User: The target is a bacterial putative transcription factor, an MBF1-like protein.

Target sequence: MTYLGRRIRELREAKGFLLRQVAAYIEADTALVSKLERGERKAQKNQLKKIAAFLEVDEKELELLWLADKIIDDIDQEPQGLNALNFVQGELAK

Starting antibody Fv, numbered sequentially along its heavy (H:) and light (L:) chains: VH: EVQLVESGGGLVQPGGSLRLSCAASGFTVSDFSMHWVRQAPGKGLEWVGALWKRGNTRYNSNLKSRFTISRDTSKNTVYLQMNSLRAEDTAVYYCARVSTRYSSFTLDYWGQGTLVTVSS VL: DIQMTQSPSSLSASVGDRVTITCRASESIIFYVSWYQQKPGKAPKLLIYNAYNLQSGVPSRFSGSGSGTDFTLTISSLQPEDFATYYCKQNYWVPLTFGQGTKVEIK

Backbone model:
């Protein structure tokens, strides 16, 4: 389960949309959307724009979670992961 | 300038019905999700329900059989139809907007509210 | 439903004081919390969204923090116009739920 996939599902269900409605809007099959929601498929950045438009949310909300998932994948189970994040945060703040 | 003005509040007997209006200006109601939130006198805030941009609705589960949210885009107005009213429904009713520029479900602009009093 | 438990229910403070209000969610809401200010007879006003983002036009003395289940609103130096009731609200799932409120009064 990814943060992005979970949020997409939650927004869809909270607003009463069906998988097939999302799939039709983004021109994909329902299996793809289901896999995106379960975190079994990585979303492409282009898909985020279309999904956000359908779910009526700011693309930046989904992009934040999409980036967080990628960072977690890179540093999960790394002993230096939190130290690396702290270093990067300091560099980007300059 | 974004503005929301609620109207239609008043005194009603238990079991009665009332329709509240929320007139919007400075934006088109069908471009946003529109929400109702209520506040009983001296109490906190309670979400009543929402009308999503695409037309679907969701309600607080303890209210959904009695309350209905709708809109009239030609009048740029959202409505709250309240049926089978009880004393517990006495509150100020606010309409509020969610913009796509914030995270989902963030209520960025609120109306002034309209008071509904249900008394026997 | 996700319950939001806010504390304290009231506090008294002087102008210039640092004020801290906390909010706990009954389950993880990641960072999907907003904070509102309400003055008597007025509608709530959005202060903070996504736990830590300041709404346009809100003074920088307001800040938010937290993640998961525990969230905090801080007023770094209380001003006379800050005496109001403050609410947290989760933005994660319907039904949307508010904390019970924190009344900030002048000492």
């Amino acid at each position: 389960m990814t943060y992005l996939g979970r949020r997409i599902r939650e927004l869809r269900e909270a607003k009463g949309f069906l998988l097939r409605q999302v799939a039709a809007y983004i021109e994909a099959d329902t299996a793809l959307v289901s896999k995106l929601e379960r975190g079994e498929r990585k979303a492409q950045k282009n898909q985020l724009k279309k999904i956000a438009a359908f779910l009526e949310v700011d693309e930046k909300e989904l992009e934040l979670l999409w980036l967080a998932d990628k960072i977690i994948d890179d540093i999960d189970q790394e002993p230096q992961g939190l130290n690396a994040l702290n270093f990067v945060q300091g560099e980007l703040a300059k | 300038e974004v503005q929301l003005v609620e109207s239609g509040g008043g005194l009603v007997q238990p079991g009665g019905s009332l329709r509240l209006s929320c007139a919007a200006s400075g934006f088109t109601v069908s471009d946003f999700s529109m929400h109702w939130v209520r506040q009983a006198p001296g109490k906190g805030l309670e979400w009543v329900g929402a009308l999503w941009k695409r037309g679907n609705t969701r309600y607080n589960s303890n209210l959904k059989s009695r309350f209905t949210i709708s809109r009239d885009t030609s009048k740029n107005t959202v409505y709250l139809q309240m049926n089978s009213l009880r004393a517990e429904d006495t509150a100020v009713y606010y309409c509020a907007r969610v913009s796509t520029r914030y995270s989902s479900f963030t209520l960025d602009y609120w109306g002034q509210g309209t008071l509904v009093t249900v008394s026997s | 439903d996700i319950q939001m438990t806010q504390s304290p229910s009231s506090l008294s403070a002087s102008v210039g004081d640092r004020v801290t209000i906390t909010c706990r969610a009954s389950e993880s809401i990641i960072f999907y919390v907003s904070w509102y200010q309400q003055k008597p007879g007025k509608a709530p006003k959005l202060l903070i969204y996504n736990a830590y983002n300041l709404q346009s036009g809100v003074p920088s003395r307001f800040s938010g923090s937290g993640s998961g289940t525990d969230f905090t609103l801080t007023i770094s130096s209380l001003q006379p116009e800050d005496f109001a009731t403050y609410y947290c609200k989760q933005n994660y799932w319907v039904p949307l739920t508010f904390g019970q409120g924190t009344k900030v009064e002048i000492k």

Expert: All structures and binding outcomes here are computed predictions, not measurements.

User: What do H:R101Y, H:Y102Q, H:F105Y and L:Y32V do? H:Arg101 and H:Tyr102 graze the target, H:Phe105 rests on its Leu11 and Lys15, and L:Tyr32 hydrogen-bonds to its Arg7 and Glu61.

Expert: Predicted affinity falls sharply. No reliable pose emerges, so the contacts cannot single out a cause.

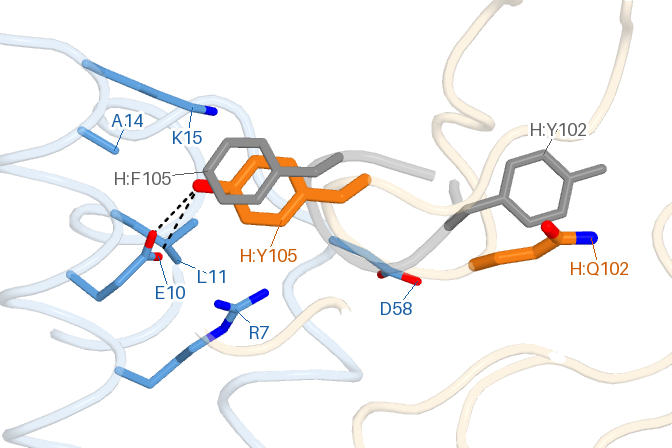
H:F105Y and H:Y102Q near target Leu11, Lys15 and Asp58, with old side chains gray, new ones orange and target residues blue. Each close-up shows one of several predicted models, with close polar atoms joined by dashes; the description keeps to bonds found in a majority of the models.

User: What about L:Y32F with H:N56S? H:Asn56 hydrogen-bonds to the target backbone at Lys15 and Gly16.

Expert: Predicted binding is reduced, and the pose is uncertain. Phenylalanine lacks tyrosine's hydrogen-bonding hydroxyl, which may matter in this parent.

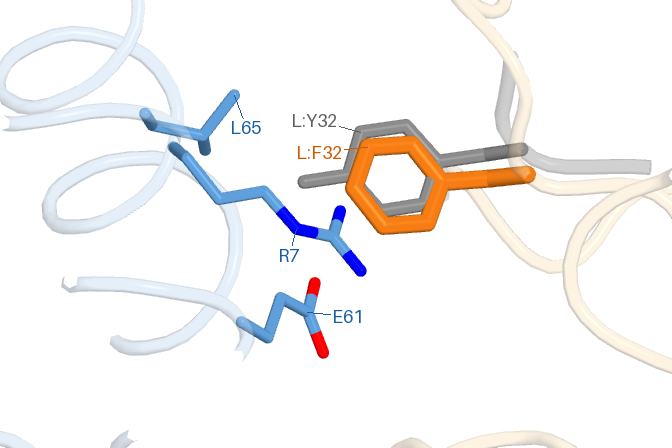
L:Y32F beside target Arg7, Glu61 and Leu65.

User: And H:N56S with L:W93R? L:Trp93 lies against target Glu10, Glu13 and Ala14.

Expert: Predicted affinity rises sharply, and this variant becomes the parent. L:Arg93 forms a salt bridge with Glu10, H:Ser56 only brushes Lys15, and H:Trp52 gains contacts with Ala14. A positive charge probably suits this acidic stretch of helix, although the arginine's effect is not isolated.

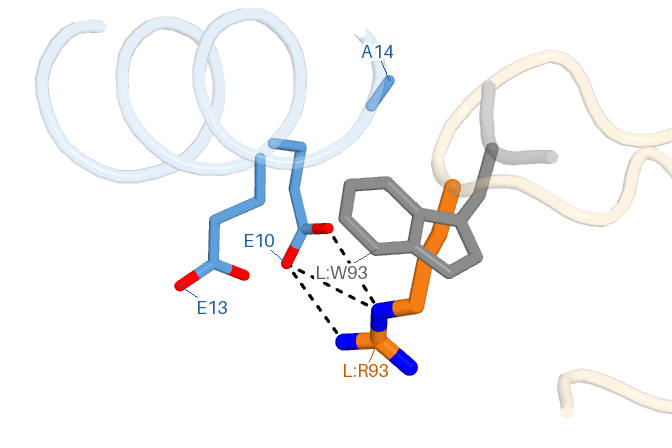
L:W93R beside target Glu10, Glu13 and Ala14.

User: How about L:S28G and L:V94P? L:Ser28 hydrogen-bonds to target Arg6, and L:Val94 touches Ala14.

Expert: The pair underperforms in silico. Proline still touches Ala14, but glycine lets go of Arg6, a plausible source of the loss.

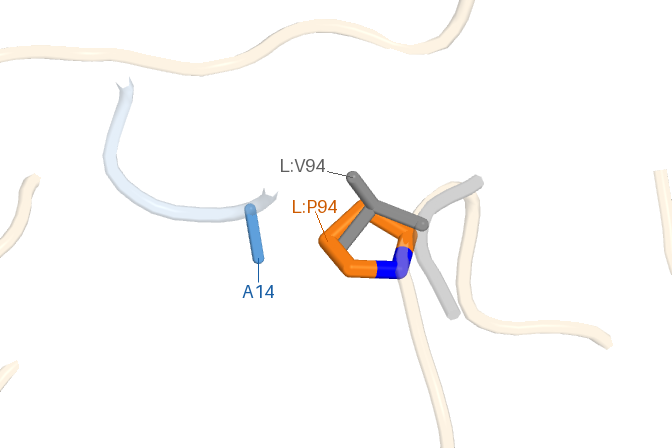
L:V94P beside target Ala14.

User: What of L:Y32Q and L:Y92F? L:Tyr32 lies against target Arg7, Glu61 and Leu65, while L:Tyr92 hydrogen-bonds to Arg6 and touches Glu10.

Expert: The modelled interface deteriorates badly. Glutamine keeps the hydrogen bonds to Arg7 and Glu61 but loses the packing against Glu61 and Leu65. L:Phe92 touches Arg6 without bonding to it. Both the missing ring and the missing hydroxyl may contribute.

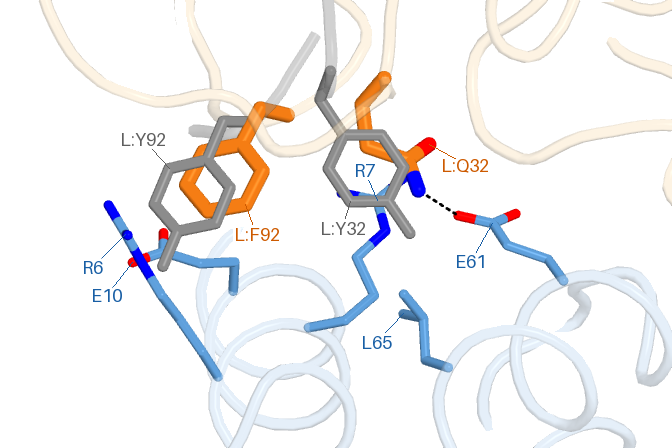
L:Y32Q and L:Y92F near target Arg6, Arg7 and Glu61.

User: And H:Y102N with H:F105R? H:Tyr102 skims target Asp58 and Glu61, while H:Phe105 sits against Leu11 and Ala14.

Expert: This is computed to be strongly unfavorable, with no dependable pose. A charged side chain probably suits that nonpolar patch poorly.

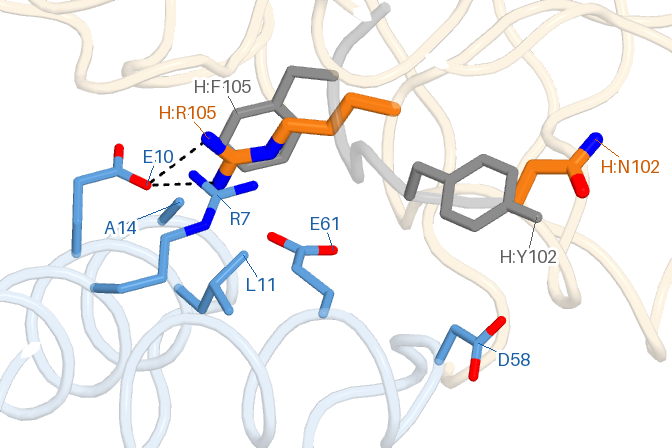
H:F105R and H:Y102N near target Leu11, Ala14 and Asp58.

User: What happens with H:W52F, H:S56N, H:S104E and L:I30L? On the target, H:Trp52 contacts Ala14 and Lys15, H:Ser56 brushes Lys15, H:Ser104 hydrogen-bonds to Glu61, and L:Ile30 touches Tyr3 and Arg6.

Expert: Predicted affinity falls. H:Glu104 gains a salt bridge to Lys15, and H:Asn56 bonds to that residue's backbone. However, H:Phe52 loses Ala14, having no ring NH to donate, and L:Leu30 and L:Ser28 lose their Arg6 contacts. These losses may outweigh the gains.

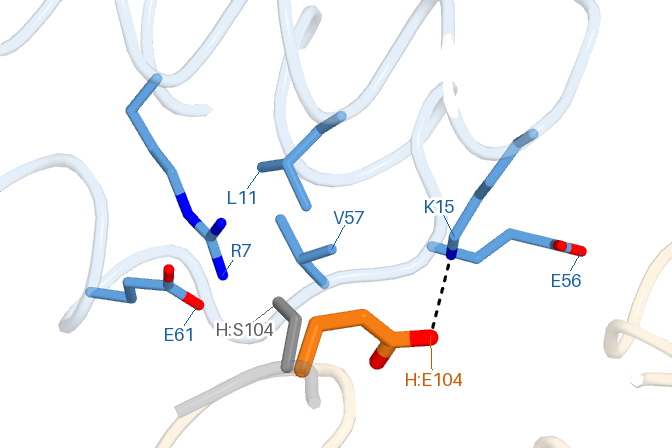
H:S104E among target Leu11, Lys15, Val57 and Glu61.

User: What about H:F105Y and L:R93G, at the contacts with target Leu11 and Glu10 respectively?

Expert: Predicted binding is reduced. H:Tyr105 keeps Leu11 and hydrogen-bonds to Glu10, but that apparently cannot replace the salt bridge that glycine gives up.

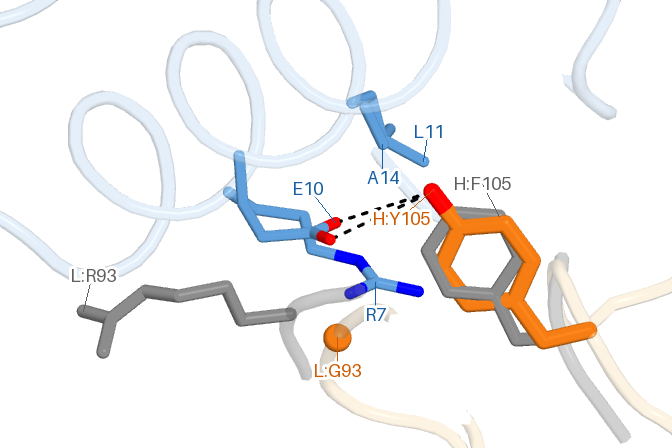
H:F105Y and L:R93G near target Glu10, Leu11 and Ala14.

User: And H:R101E with L:I29V? H:Arg101 grazes target Asp58, and L:Ile29 grazes Arg6.

Expert: Predicted binding is essentially unchanged, so the parent stays. Neither new residue holds a lasting contact, suggesting that these side chains are peripheral.

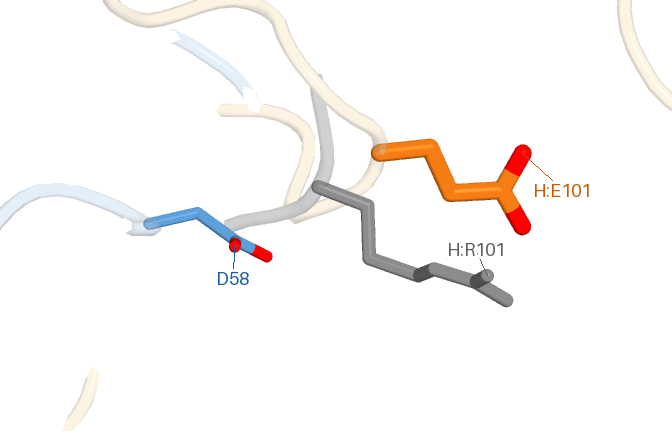
H:R101E near target Asp58.

User: How do H:M34I, H:W52F, H:T100P and L:R93Y fare? H:Met34 has no stable target contact, H:Thr100 skims Asp58, and H:Trp52 and L:Arg93 bond to Ala14 and Glu10 respectively.

Expert: The variant underperforms badly in silico. H:Ile34 and H:Pro100 stay off the target, H:Phe52 loses Ala14, and L:Tyr93 lies along the helix without a salt bridge. H:Ser104 also loses its bonds to Glu61, so several polar losses probably add up.

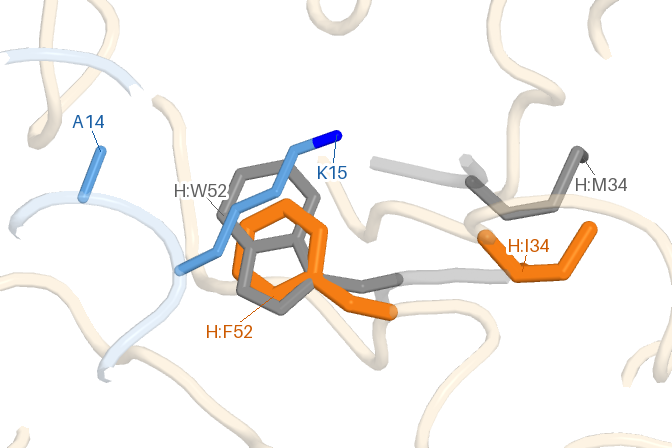
H:W52F and H:M34I, with target Ala14 and Lys15.

User: What about L:S28L and L:Y32R, replacing hydrogen-bond partners of target Arg6, Arg7 and Glu61?

Expert: Predicted affinity drops steeply, and no trustworthy pose results. Leucine's side chain cannot hydrogen-bond, and the new arginine may repel Arg7.

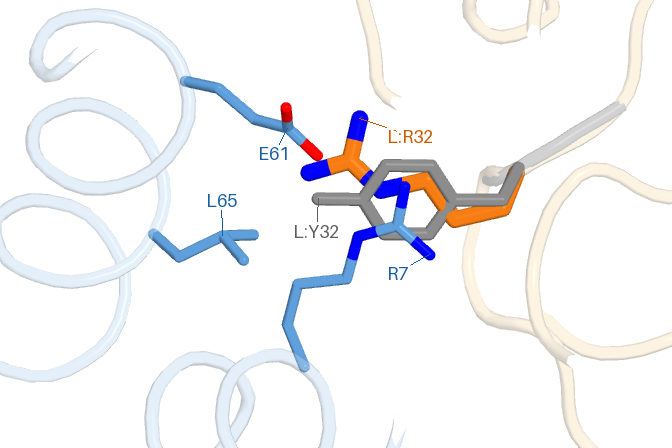
L:Y32R overlaid on the parent's pose, near target Arg7, Glu61 and Leu65.

User: And H:R54W, H:S103G, L:I30S and L:R93N? H:Arg54 pairs with target Glu56 and touches Phe17 and Phe54. H:Ser103 grazes Glu61, L:Ile30 meets Tyr3 and Arg6, and L:Arg93 pairs with Glu10.

Expert: The set is computed to be highly unfavorable. Its pose is unresolved, but removing two salt-bridging arginines is a likely cause.

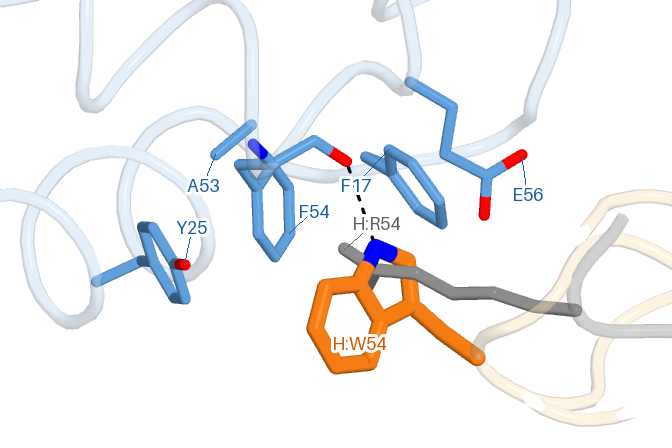
H:R54W near target Phe17, Phe54 and Glu56.

User: What do H:R101Q, H:Y102I, H:F105E and L:S28D do? The first two positions skim target Asp58, H:Phe105 covers Leu11 and Ala14, and L:Ser28 bonds to Arg6.

Expert: The modelled interface deteriorates severely. L:Asp28 gains a salt bridge to Arg6, but H:Glu105 hardly reaches Leu11, H:Ile102 loses contact, and H:Ser104 loses its Glu61 bonds. H:Gln101 stays marginal. Replacing the ring over Leu11 with a charge again looks costly.

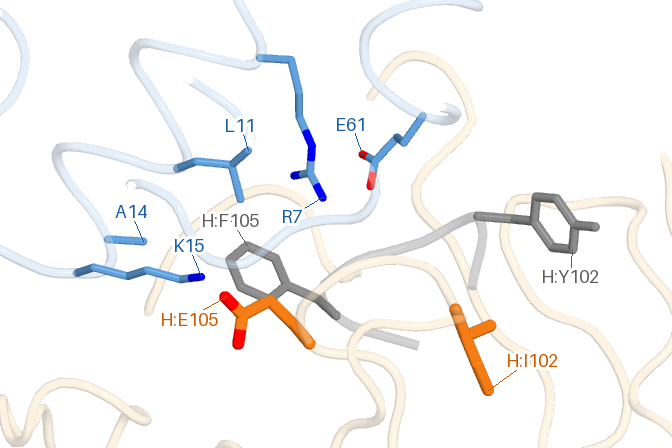
H:F105E and H:Y102I near target Leu11, Ala14 and Glu61.

User: How about H:K53M with L:S28E? H:Lys53 rests against target Glu56, and L:Ser28 bonds to Arg6.

Expert: Predicted binding is improved, making this the new parent. Methionine keeps the Glu56 contact, while L:Glu28 retains the backbone hydrogen bond to Arg6 and adds a salt bridge. That charge pairing is the likelier explanation, though methionine may contribute.

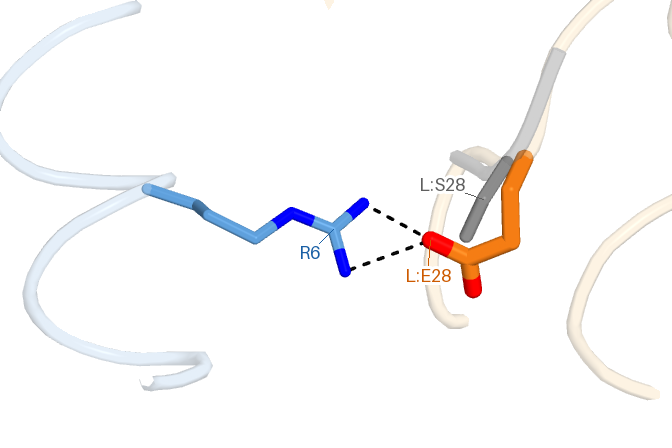
L:S28E beside target Arg6.

User: And H:R54K with L:Y32F? H:Arg54 bonds to target Glu56 and the Phe54 backbone, and L:Tyr32 to Arg7 and Glu61.

Expert: Predicted affinity holds about level, and the parent is kept. Lysine preserves the Glu56 salt bridge but loses the backbone bond. L:Phe32 lies against Arg7, Glu61 and Leu65, perhaps offsetting its lost hydrogen bonds.

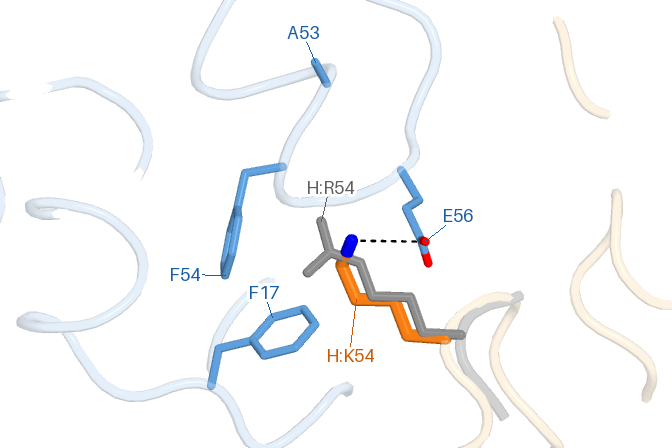
H:R54K near target Phe17, Phe54 and Glu56.

User: What of H:R58L, H:R101D, H:S103F and H:S104L? H:Arg58 hydrogen-bonds to the target's Ala14 backbone and H:Ser104 to Arg7 and Glu61, while the other two make only glancing contact.

Expert: Predicted binding is greatly reduced, leaving no credible pose. Lost side-chain hydrogen bonds or crowding in the heavy chain's third loop could be responsible.

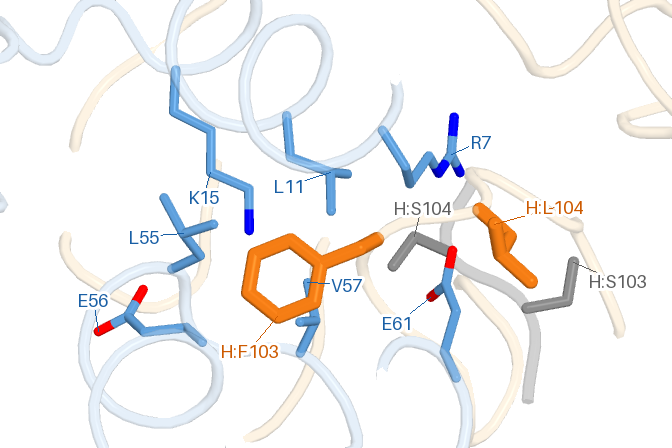
H:S104L and H:S103F overlaid on the parent's pose, near target Arg7, Lys15 and Glu61.

User: What about L:E28S with L:Y32F? L:Glu28 pairs with target Arg6, and L:Tyr32 bonds to Arg7 and Glu61.

Expert: Predicted affinity falls a long way. Serine hydrogen-bonds to Arg6 without a salt bridge, and L:Phe32 offers only packing. Since L:Y32F is tolerated alongside L:Glu28 and H:Lys54, the lost charge is the main suspect.

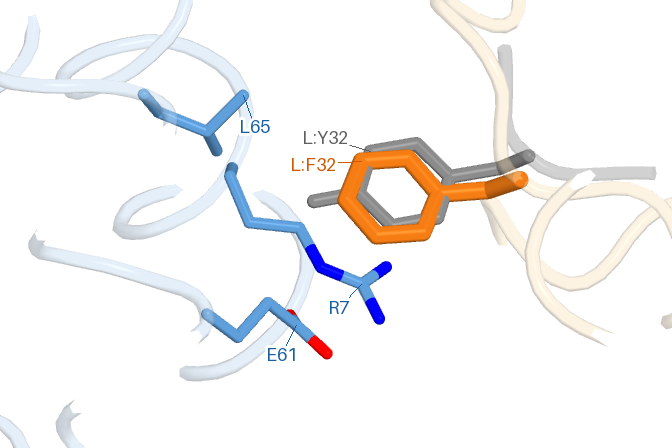
L:Y32F beside target Arg7, Glu61 and Leu65.

User: And H:R54K, L:E28D, L:Y32F and L:N91E? The first three positions engage target Glu56, Arg6 and Arg7 respectively, and L:Asn91 bonds to Arg7 through its backbone.

Expert: This variant outperforms the parent in silico and replaces it. H:Lys54 and L:Asp28 keep the salt bridges, L:Phe32 reaches Leu65, and L:Glu91 keeps the backbone bond. H:Tyr102 gains contacts with Val57 and Asp58. Because H:R54K with L:Y32F is about neutral, the gain probably involves L:E28D, L:N91E or both. Extra negative charge near Arg7 may help, though no salt bridge appears there.

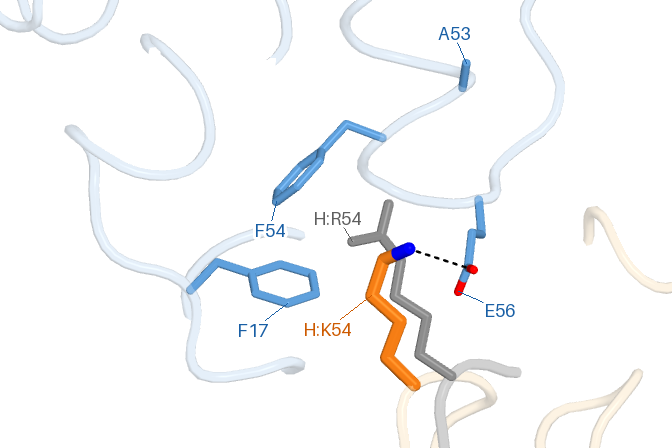
H:R54K beside target Phe17, Phe54 and Glu56.

User: Which design is best overall, and what does this target want?

Expert: That variant is best, with predicted binding far above the start. It carries H:K53M, H:R54K, H:N56S, L:S28D, L:Y32F, L:N91E and L:W93R.

Final sequence: VH: EVQLVESGGGLVQPGGSLRLSCAASGFTVSDFSMHWVRQAPGKGLEWVGALWMKGSTRYNSNLKSRFTISRDTSKNTVYLQMNSLRAEDTAVYYCARVSTRYSSFTLDYWGQGTLVTVSS VL: DIQMTQSPSSLSASVGDRVTITCRASEDIIFFVSWYQQKPGKAPKLLIYNAYNLQSGVPSRFSGSGSGTDFTLTISSLQPEDFATYYCKQEYRVPLTFGQGTKVEIK

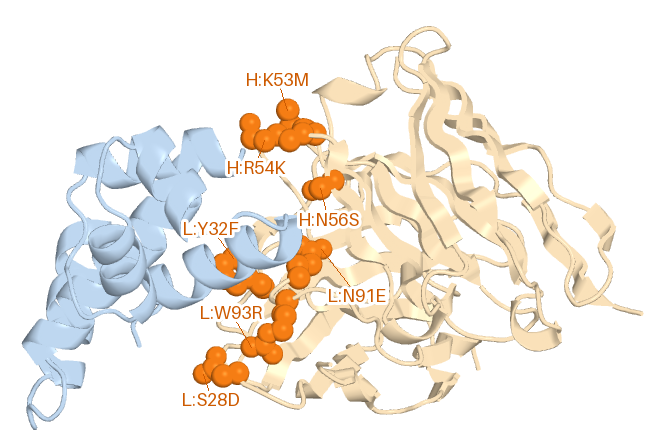
The final complex, with the target pale blue, the binder pale orange and side chains that differ from the start as orange spheres.

The predictions favor matched charges: an acid at L:28 for target Arg6, arginine at L:93 for Glu10, and lysine or arginine at H:54 for Glu56. An acid at L:91 may also help.

They also favor aromatic packing, with H:Phe105 on target Leu11 and Ala14, H:Trp52 on Ala14 and Lys15, and L:Tyr92 on Arg6 and Glu10. L:32 appears to need a ring against Arg7 and Glu61, with phenylalanine holding up only in variants that also have an acidic L:28 and H:Lys54.

Because every variant combines mutations, these preferences are inferences. The predictions argue against a charge at H:105, a smaller ring at H:52, a nonaromatic residue at L:32, and giving up any of the three salt bridges.